# Substitutions in a minibinder against a bacterial 2Fe-2S ferredoxin-type domain

Target sequence: MAKIYVTDASGTDQVVDASNGDSLMNALLEAGVDGMLADCGGGCACATCHCYIEGDGMSLVGEVNAIENVMLDSAASERRENSRLSCQIDISDALDGLTVTVAENG

Starting binder sequence: SEEELVRKIEEVYRRVERKARKLGLKVRVELLPSPEFYKKYQPFDGVKDLEAIKDIMKDVHRLRKLLRRLAKMRGFKHVRVEFEPLSERERNQ

Predicted starting complex, target first:
């Protein structure tokens, strides 16, 4: 279980209780977070689950592999150093307190 | 017109289908009333040719844009473009 602090695409802040083993994308969709389009269903074959990992959270979410790197470069919104595809981040207790901003994915 | 949009979608879809087939994949397109969520299949996992992925994704992006326009015309709020593995039979066609 992890509490995720989210600023959605509309600028609304909310706290999402995310279950271990779920993807960050699924947790955000389940909570109704605005802006998570998920066109490929979490297959790392789109860039519509793009988000920004705030603060020191990048050290907690694992590394971007070559395929995710390619997908991030094709994202509709600006790629930043803290960009990740939320479908590629798995929830664990280590992510408790993670702060994320949903990118403009539409 | 909607008819012109559909013809353009079919044209781009065929390009995506050809490129996907070279990667051992088929492509599925849906217009949906709301998004579905799950972690199911990672179609590009293990693909070494990153340039092929970049190339197909250019057409996928174009297809997605056209499908979003069609979805709007038909009252759907969500577009799904997914890759699935080719079966042994499909691989031999």
């Amino acid at each position: 279980m992890a509490k995720i602090y989210v600023t959605d695409a509309s600028g609304t802040d909310q706290v999402v209780d995310a279950s271990n083993g779920d993807s960050l994308m699924n947790a955000l969709l389940e909570a109704g977070v605005d802006g998570m389009l998920a066109d490929c269903g979490g297959g790392c074959a789109c860039a519509t689950c793009h988000c920004y990992i705030e603060g020191d959270g990048m050290s907690l979410v694992g590394e971007v592999n070559a395929i995710e790197n390619v997908m991030l470069d094709s994202a509709a919104s600006e790629r930043r150093e803290n960009s990740r595809l939320s479908c590629q981040i798995d929830i664990s207790d280590a992510l408790d307190g993670l702060t994320v901003t949903v990118a403009e994915n539409g | 017109s909607e008819e012109e949009l559909v013809r353009k979608i079919e044209e781009v879809y065929r390009r995506v289908e050809r490129k996907a087939r070279k990667l051992g994949l088929k492509v599925r397109v849906e217009l949906l009333p709301s998004p579905e969520f799950y972690k199911k299949y990672q179609p590009f996992d293990g693909v070494k040719d990153l340039e092929a992925i970049k190339d197909i994704m250019k057409d996928v992006h174009r297809l997605r844009k056209l499908l979003r326009r069609l979805a709007k015309m038909r009252g759907f709020k969500h577009v799904r473009v997914e890759f699935e593995p080719l079966s042994e039979r499909e691989r031999n066609q």

The site on this ferredoxin-type protein centred on a loop rich in glycine and cysteine, M36 to C46, flanked by helical patches around N26 and L29 and around I67, V70 and M71. The 93-residue binder met it with a long loop, its second helix and its second strand.

All structures and binding outcomes here were computed, and none was measured. Each variant was built on, and compared with, the best design so far, called the reference. Substitutions always name binder residues.

## F37Y/Q42M/R64P/E82K

In the starting binder, F37 lay against target N26 and E30, Q42 hydrogen-bonded to target G42 and Q88, R64 formed a salt bridge with target D39, and E82 touched target C40. Predicted binding after these substitutions was far worse. No reliable complex emerged. Proline probably disrupted the second helix as well as removing the salt bridge, although it was not tested alone.

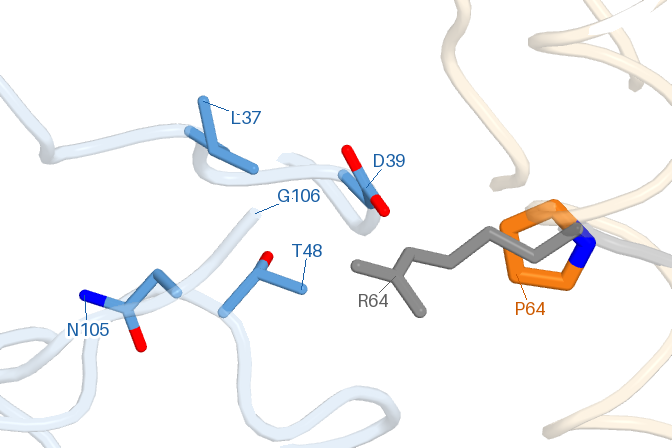
R64P, overlaid on the earlier design's pose near target D39 and T48, with the old side chain gray, the new one orange and target residues blue. Throughout, dashed lines are the polar contacts of just the one model drawn; the text follows the consensus of the predictions, so the two can differ.

## K40R/Q42E/H78R/V79I

Loop residue K40 had no lasting contact, while Q42 touched target G42, G43 and Q88. On the second strand, H78 and V79 only grazed the target around D39. The computed outlook was positive, and this variant became the reference.

R40 formed a salt bridge with target D90, and E42 kept the G43 and Q88 contacts. R78 hydrogen-bonded to the backbone of target M36 and L37, a job suited to its long reach, and I79 packed against target D39. R64 lost touch with target T48. The added contacts plausibly explained the gain, but no substitution could be credited alone.

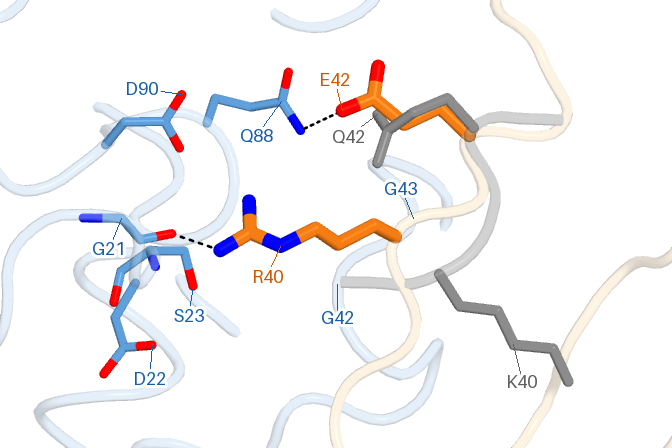
Q42E and K40R with target G43, Q88 and D90.

## E36Q

Loop residue E36 brushed target L29, L37 and A38. With glutamine there, the binder was predicted to grip better, and the change was carried forward. Q36 made no lasting contact, so contacts did not explain the gain. Removing a negative charge near an acidic target may have helped.

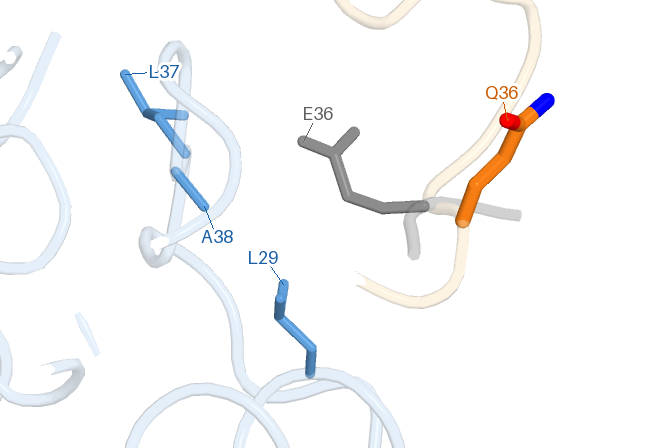
E36Q with target L29, L37 and A38.

## I53A/M57L/R80T/E82I

On the second helix, I53 skimmed target I67, V70 and M71, and M57 packed against target A45, C46 and M71. Strand residues R80 and, more lightly, E82 touched target C40 and G41. Modelled affinity was far lower, with no dependable pose. Shortening both helix side chains may have left the hydrophobic interface underfilled.

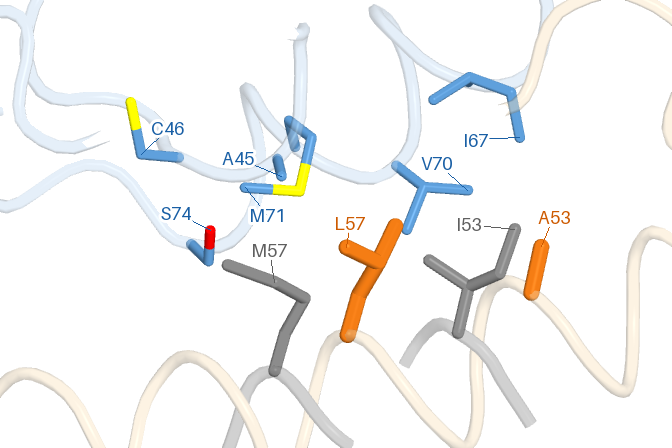
M57L and I53A with target A45, C46, I67, V70 and M71.

## L23I/V29A/R80L/E82T

L23 in the first helix and V29 in the first strand made no lasting target contact, while R80 and E82 lay by target C40 and G41. Predicted binding improved, and this variant became the reference.

L80 packed against target C40, T82 grazed it, and F37 regained contact with target N26. I23 and A29 stayed out of the interface. Leucine may have suited the cysteine better than charged arginine did, though effects on the binder's own fold were also possible.

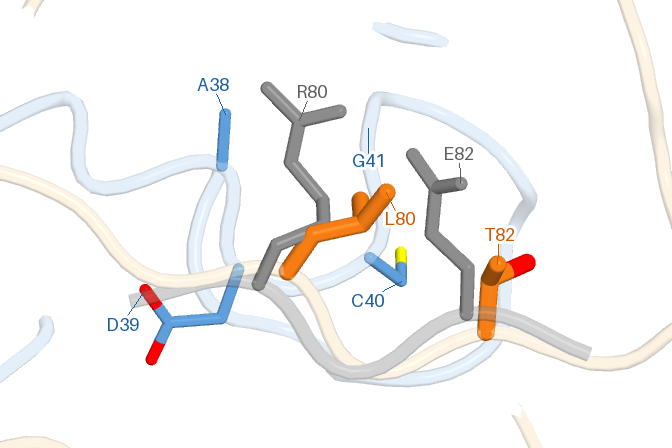
R80L and E82T with target C40 and G41.

## F37V/R40Y/P43Y/L80H

F37, P43 and L80 rested on target N26, G43 and C40, respectively, and R40 paired with target D90. The computed outlook was strongly negative.

Y43 gained contacts with target C40, G43 and A45, including hydrogen bonds. However, V37 and Y40 disengaged, H80 barely reached the target, and binder Y38, E42 and L50 lost packing. Losses across the interface apparently outweighed the local gain.

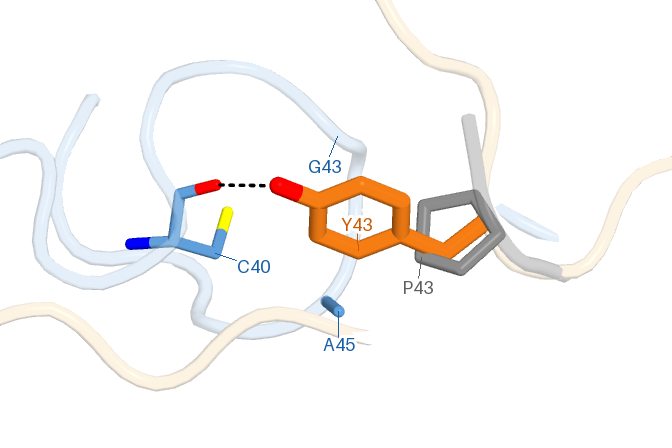
P43Y with target C40, G43 and A45.

## Y38N/Y41W/L50P/R78T

Y38 covered target M25, L29 and G41, and its backbone hydrogen-bonded to target N26. Y41 grazed target G42 and G43, L50 touched target V70, and R78 bonded to the backbone of target M36 and L37. This binder was expected to grip far less well.

N38 disengaged and T78 lost the hydrogen bonds, while W41 remained marginal and P50 still touched target V70. Shortening residues 38 and 78 was a likely cause, though proline may also have strained the helix.

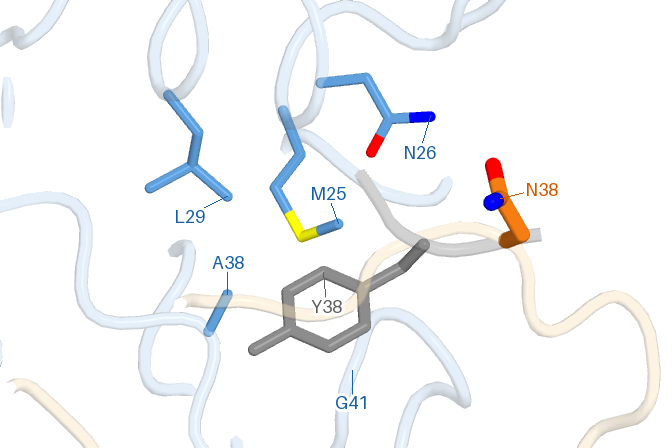
Y38N with target M25, N26, L29 and G41.

## F37R

F37 leaned on target N26. With arginine there, modelled affinity was similar, and the reference stood. R37 kept that contact and added salt bridges with target D22 and E30. Binder Y41 engaged more closely, while E42 lost packing on target G43. Exposed salt bridges often barely repay the cost of displacing water, which may have applied here.

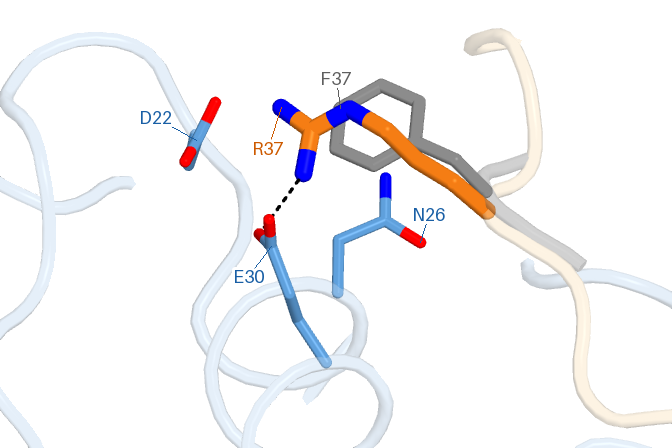
F37R with target D22, N26 and E30.

## R64N

On the second helix, R64 packed against target D39 and T48 and formed a salt bridge with D39. Predicted binding after this single substitution was far worse. N64 still touched target D39, but the salt bridge and T48 contact vanished, and binder F37 and E42 lost packing. A short, neutral amide apparently could not replace arginine's reach and charge.

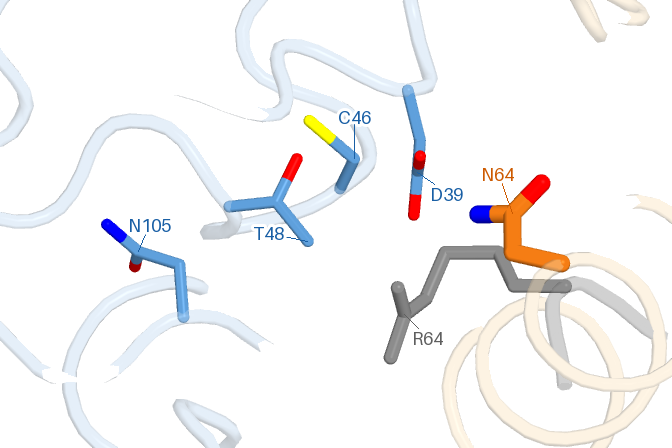
R64N with target D39 and T48.

## L50Y

L50 sat against target V70. The computed outlook for tyrosine was neutral, so it was not adopted. Y50 spread across target A66, I67 and V70, and binder I53 and M57 gained packing, but binder H61 lost a hydrogen bond to target S74. This patch seemed to accept a larger ring without rewarding it.

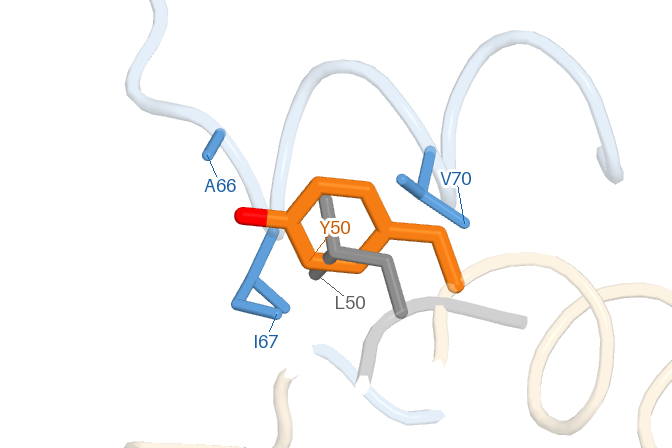
L50Y with target A66, I67 and V70.

## F44L/R64K/R68E/R78M

F44 packed against target A45, I67 and M71. R64 and R68 both paired with target D39, and R78 bonded to the backbone of target M36 and L37. The predicted grip was far weaker, and no reliable pose was found. Glutamate at 68 would probably have repelled target D39, but with all three arginines and the ring replaced, the cause remained uncertain.

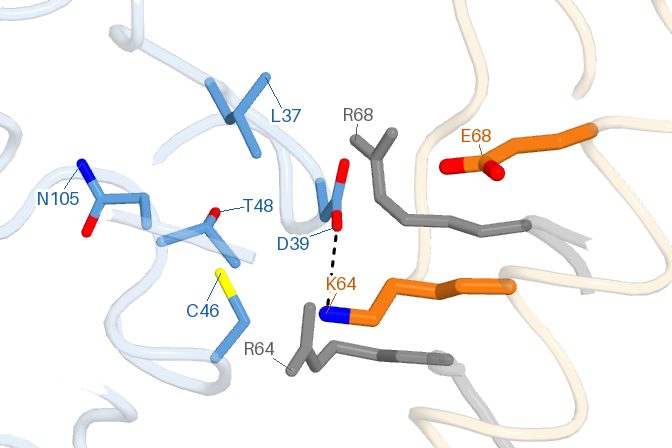
R64K and R68E with target L37, D39 and T48.

## Y38Q/E42H/F44Y/R68N

Y38 covered target M25 and L29, E42 touched target G43 and Q88, F44 met target A45, I67 and M71, and R68 contacted target L37 and D39. Modelled affinity fell sharply.

Y44 kept its partners and H42 still bonded to target Q88. Q38 had only a backbone hydrogen bond with target G41, and N68 barely reached target D39. Losing both hydrophobic cover and a salt bridge was the likeliest explanation.

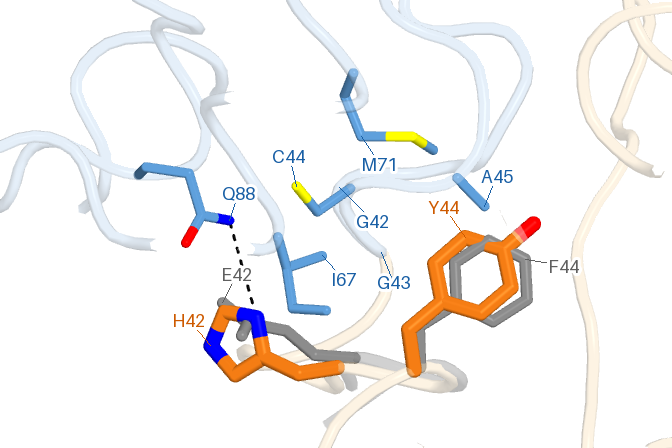
F44Y and E42H with target G43, A45, I67, M71 and Q88.

## R40K/M57Q/I79V/L80R

R40 paired with target D90, M57 packed against target A45, C46 and M71, and I79 and L80 touched target D39 and C40, respectively. Predicted binding was far below that of the reference.

K40 kept the salt bridge and R80 the C40 contact, while V79 loosened. Q57 hydrogen-bonded to the backbone of target A45 and touched M71, but lost C46. The other three substitutions restored starting residues, so the drop could have reflected undone gains as well as a polar amide in a hydrophobic spot.

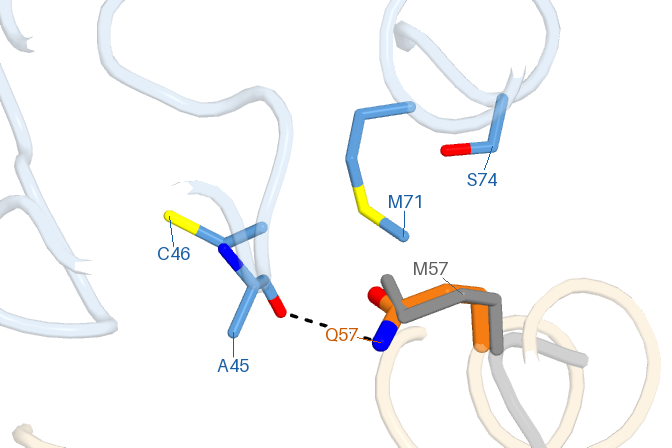
M57Q with target A45, C46 and M71.

## K8E

K8, on the first helix, had no lasting target contact. The computed outlook was neutral, and the reference was retained. E8 also made no contact, so the charge reversal was probably too remote to matter.

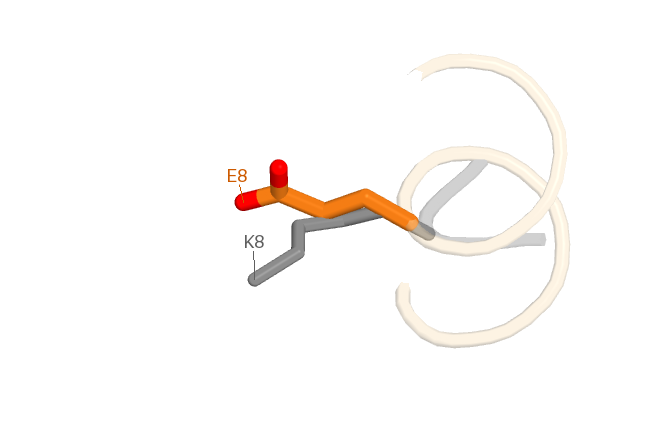
K8E, with no target residue close enough to be drawn.

## Y38F/Y41W/P43I/V81L

Y38 covered target M25, L29 and G41, Y41 grazed target G42 and G43, P43 rested on target G43, and V81 shared a backbone hydrogen bond with target D39. This binder was expected to grip much worse.

L81 kept its bond, I43 added contacts with target G43 and A45, and W41 touched only lightly. F38 lost target M25 and L29, and binder E42 lost target G43 and Q88. Added bulk and the loss of proline's rigidity may have shifted the binder's loop.

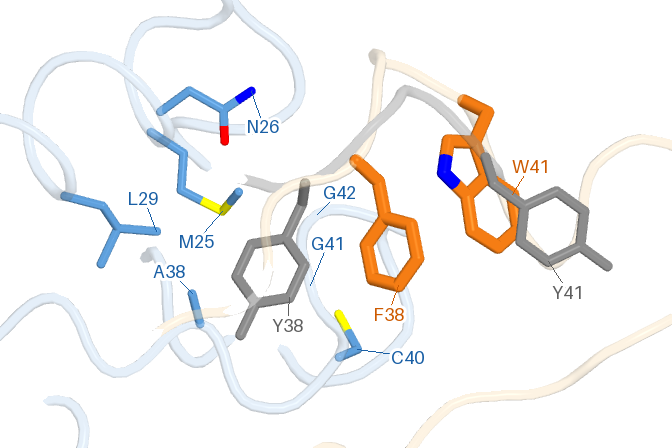
Y38F and Y41W with target M25, N26, L29, G41 and G42.

## Y41I/L50H/I53L/R68E

Y41 skimmed target G42 and G43, L50 and I53 lay by target V70, and R68 paired with target D39. Modelled affinity was far lower, and no dependable complex formed. Repulsion between E68 and target D39 was again a plausible contributor, though never isolated.

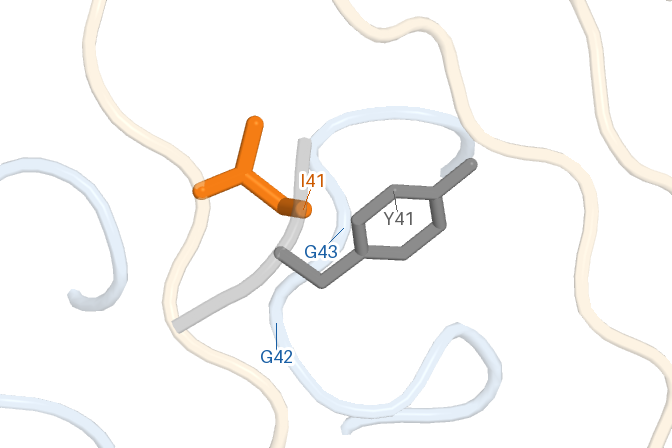
Y41I with target G42 and G43.

## K54A

K54, on the second helix, packed against target V70. Predicted binding with alanine was on par with the reference, which was kept. A54 barely reached target V70, suggesting that the lysine's contact had contributed little.

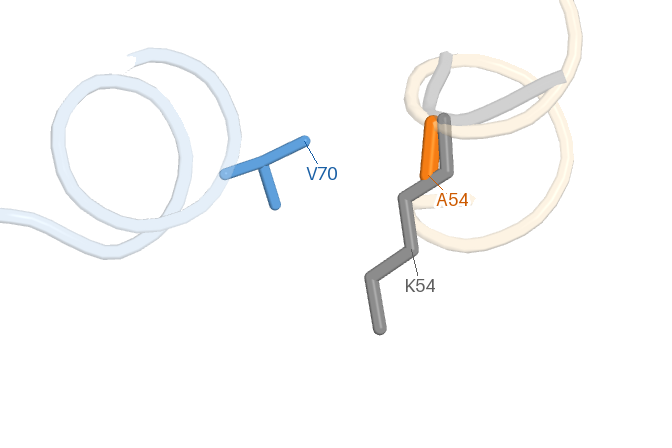
K54A with target V70.

## The final design and what the target favored

The best design came from the L23I/V29A/R80L/E82T variant and also carried K40R/Q42E/H78R/V79I and E36Q. Its predicted binding was far better than that of the starting binder, with a confidently modelled interface.

Final binder sequence: SEEELVRKIEEVYRRVERKARKIGLKVRAELLPSPQFYKRYEPFDGVKDLEAIKDIMKDVHRLRKLLRRLAKMRGFKRILVTFEPLSERERNQ

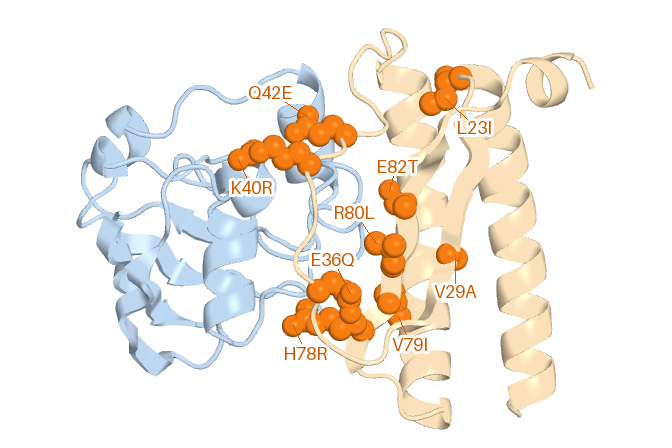
The whole final complex, with the target pale blue, the binder pale orange and side chains that differ from the start as orange spheres.

The predictions most clearly favored a long, positive side chain at binder position 64, where arginine paired with target D39. Evidence for the other interface positions came mostly from combined substitutions. It supported R68 beside target D39, a basic residue at 40 facing target D90, and R78 reaching the target backbone at M36 and L37. Binder E42 and H61 supplied hydrogen bonds to target Q88 and S74, and V81 a backbone bond to target D39.

The favored packing placed binder Y38 over target M25 and L29, F44 and M57 against target A45 and M71, and I79 and L80 along target D39 and C40. Neutral glutamine was preferred to glutamate at 36. Binder positions 8, 37, 50 and 54 each tolerated a substitution without predicted benefit.

The predictions argued against shortening and neutralizing R64. More tentatively, they disfavored acidic residues facing target D39, polar replacements at binder 38 or 57, proline in the second helix, and bulkier residues at binder 41 and 43.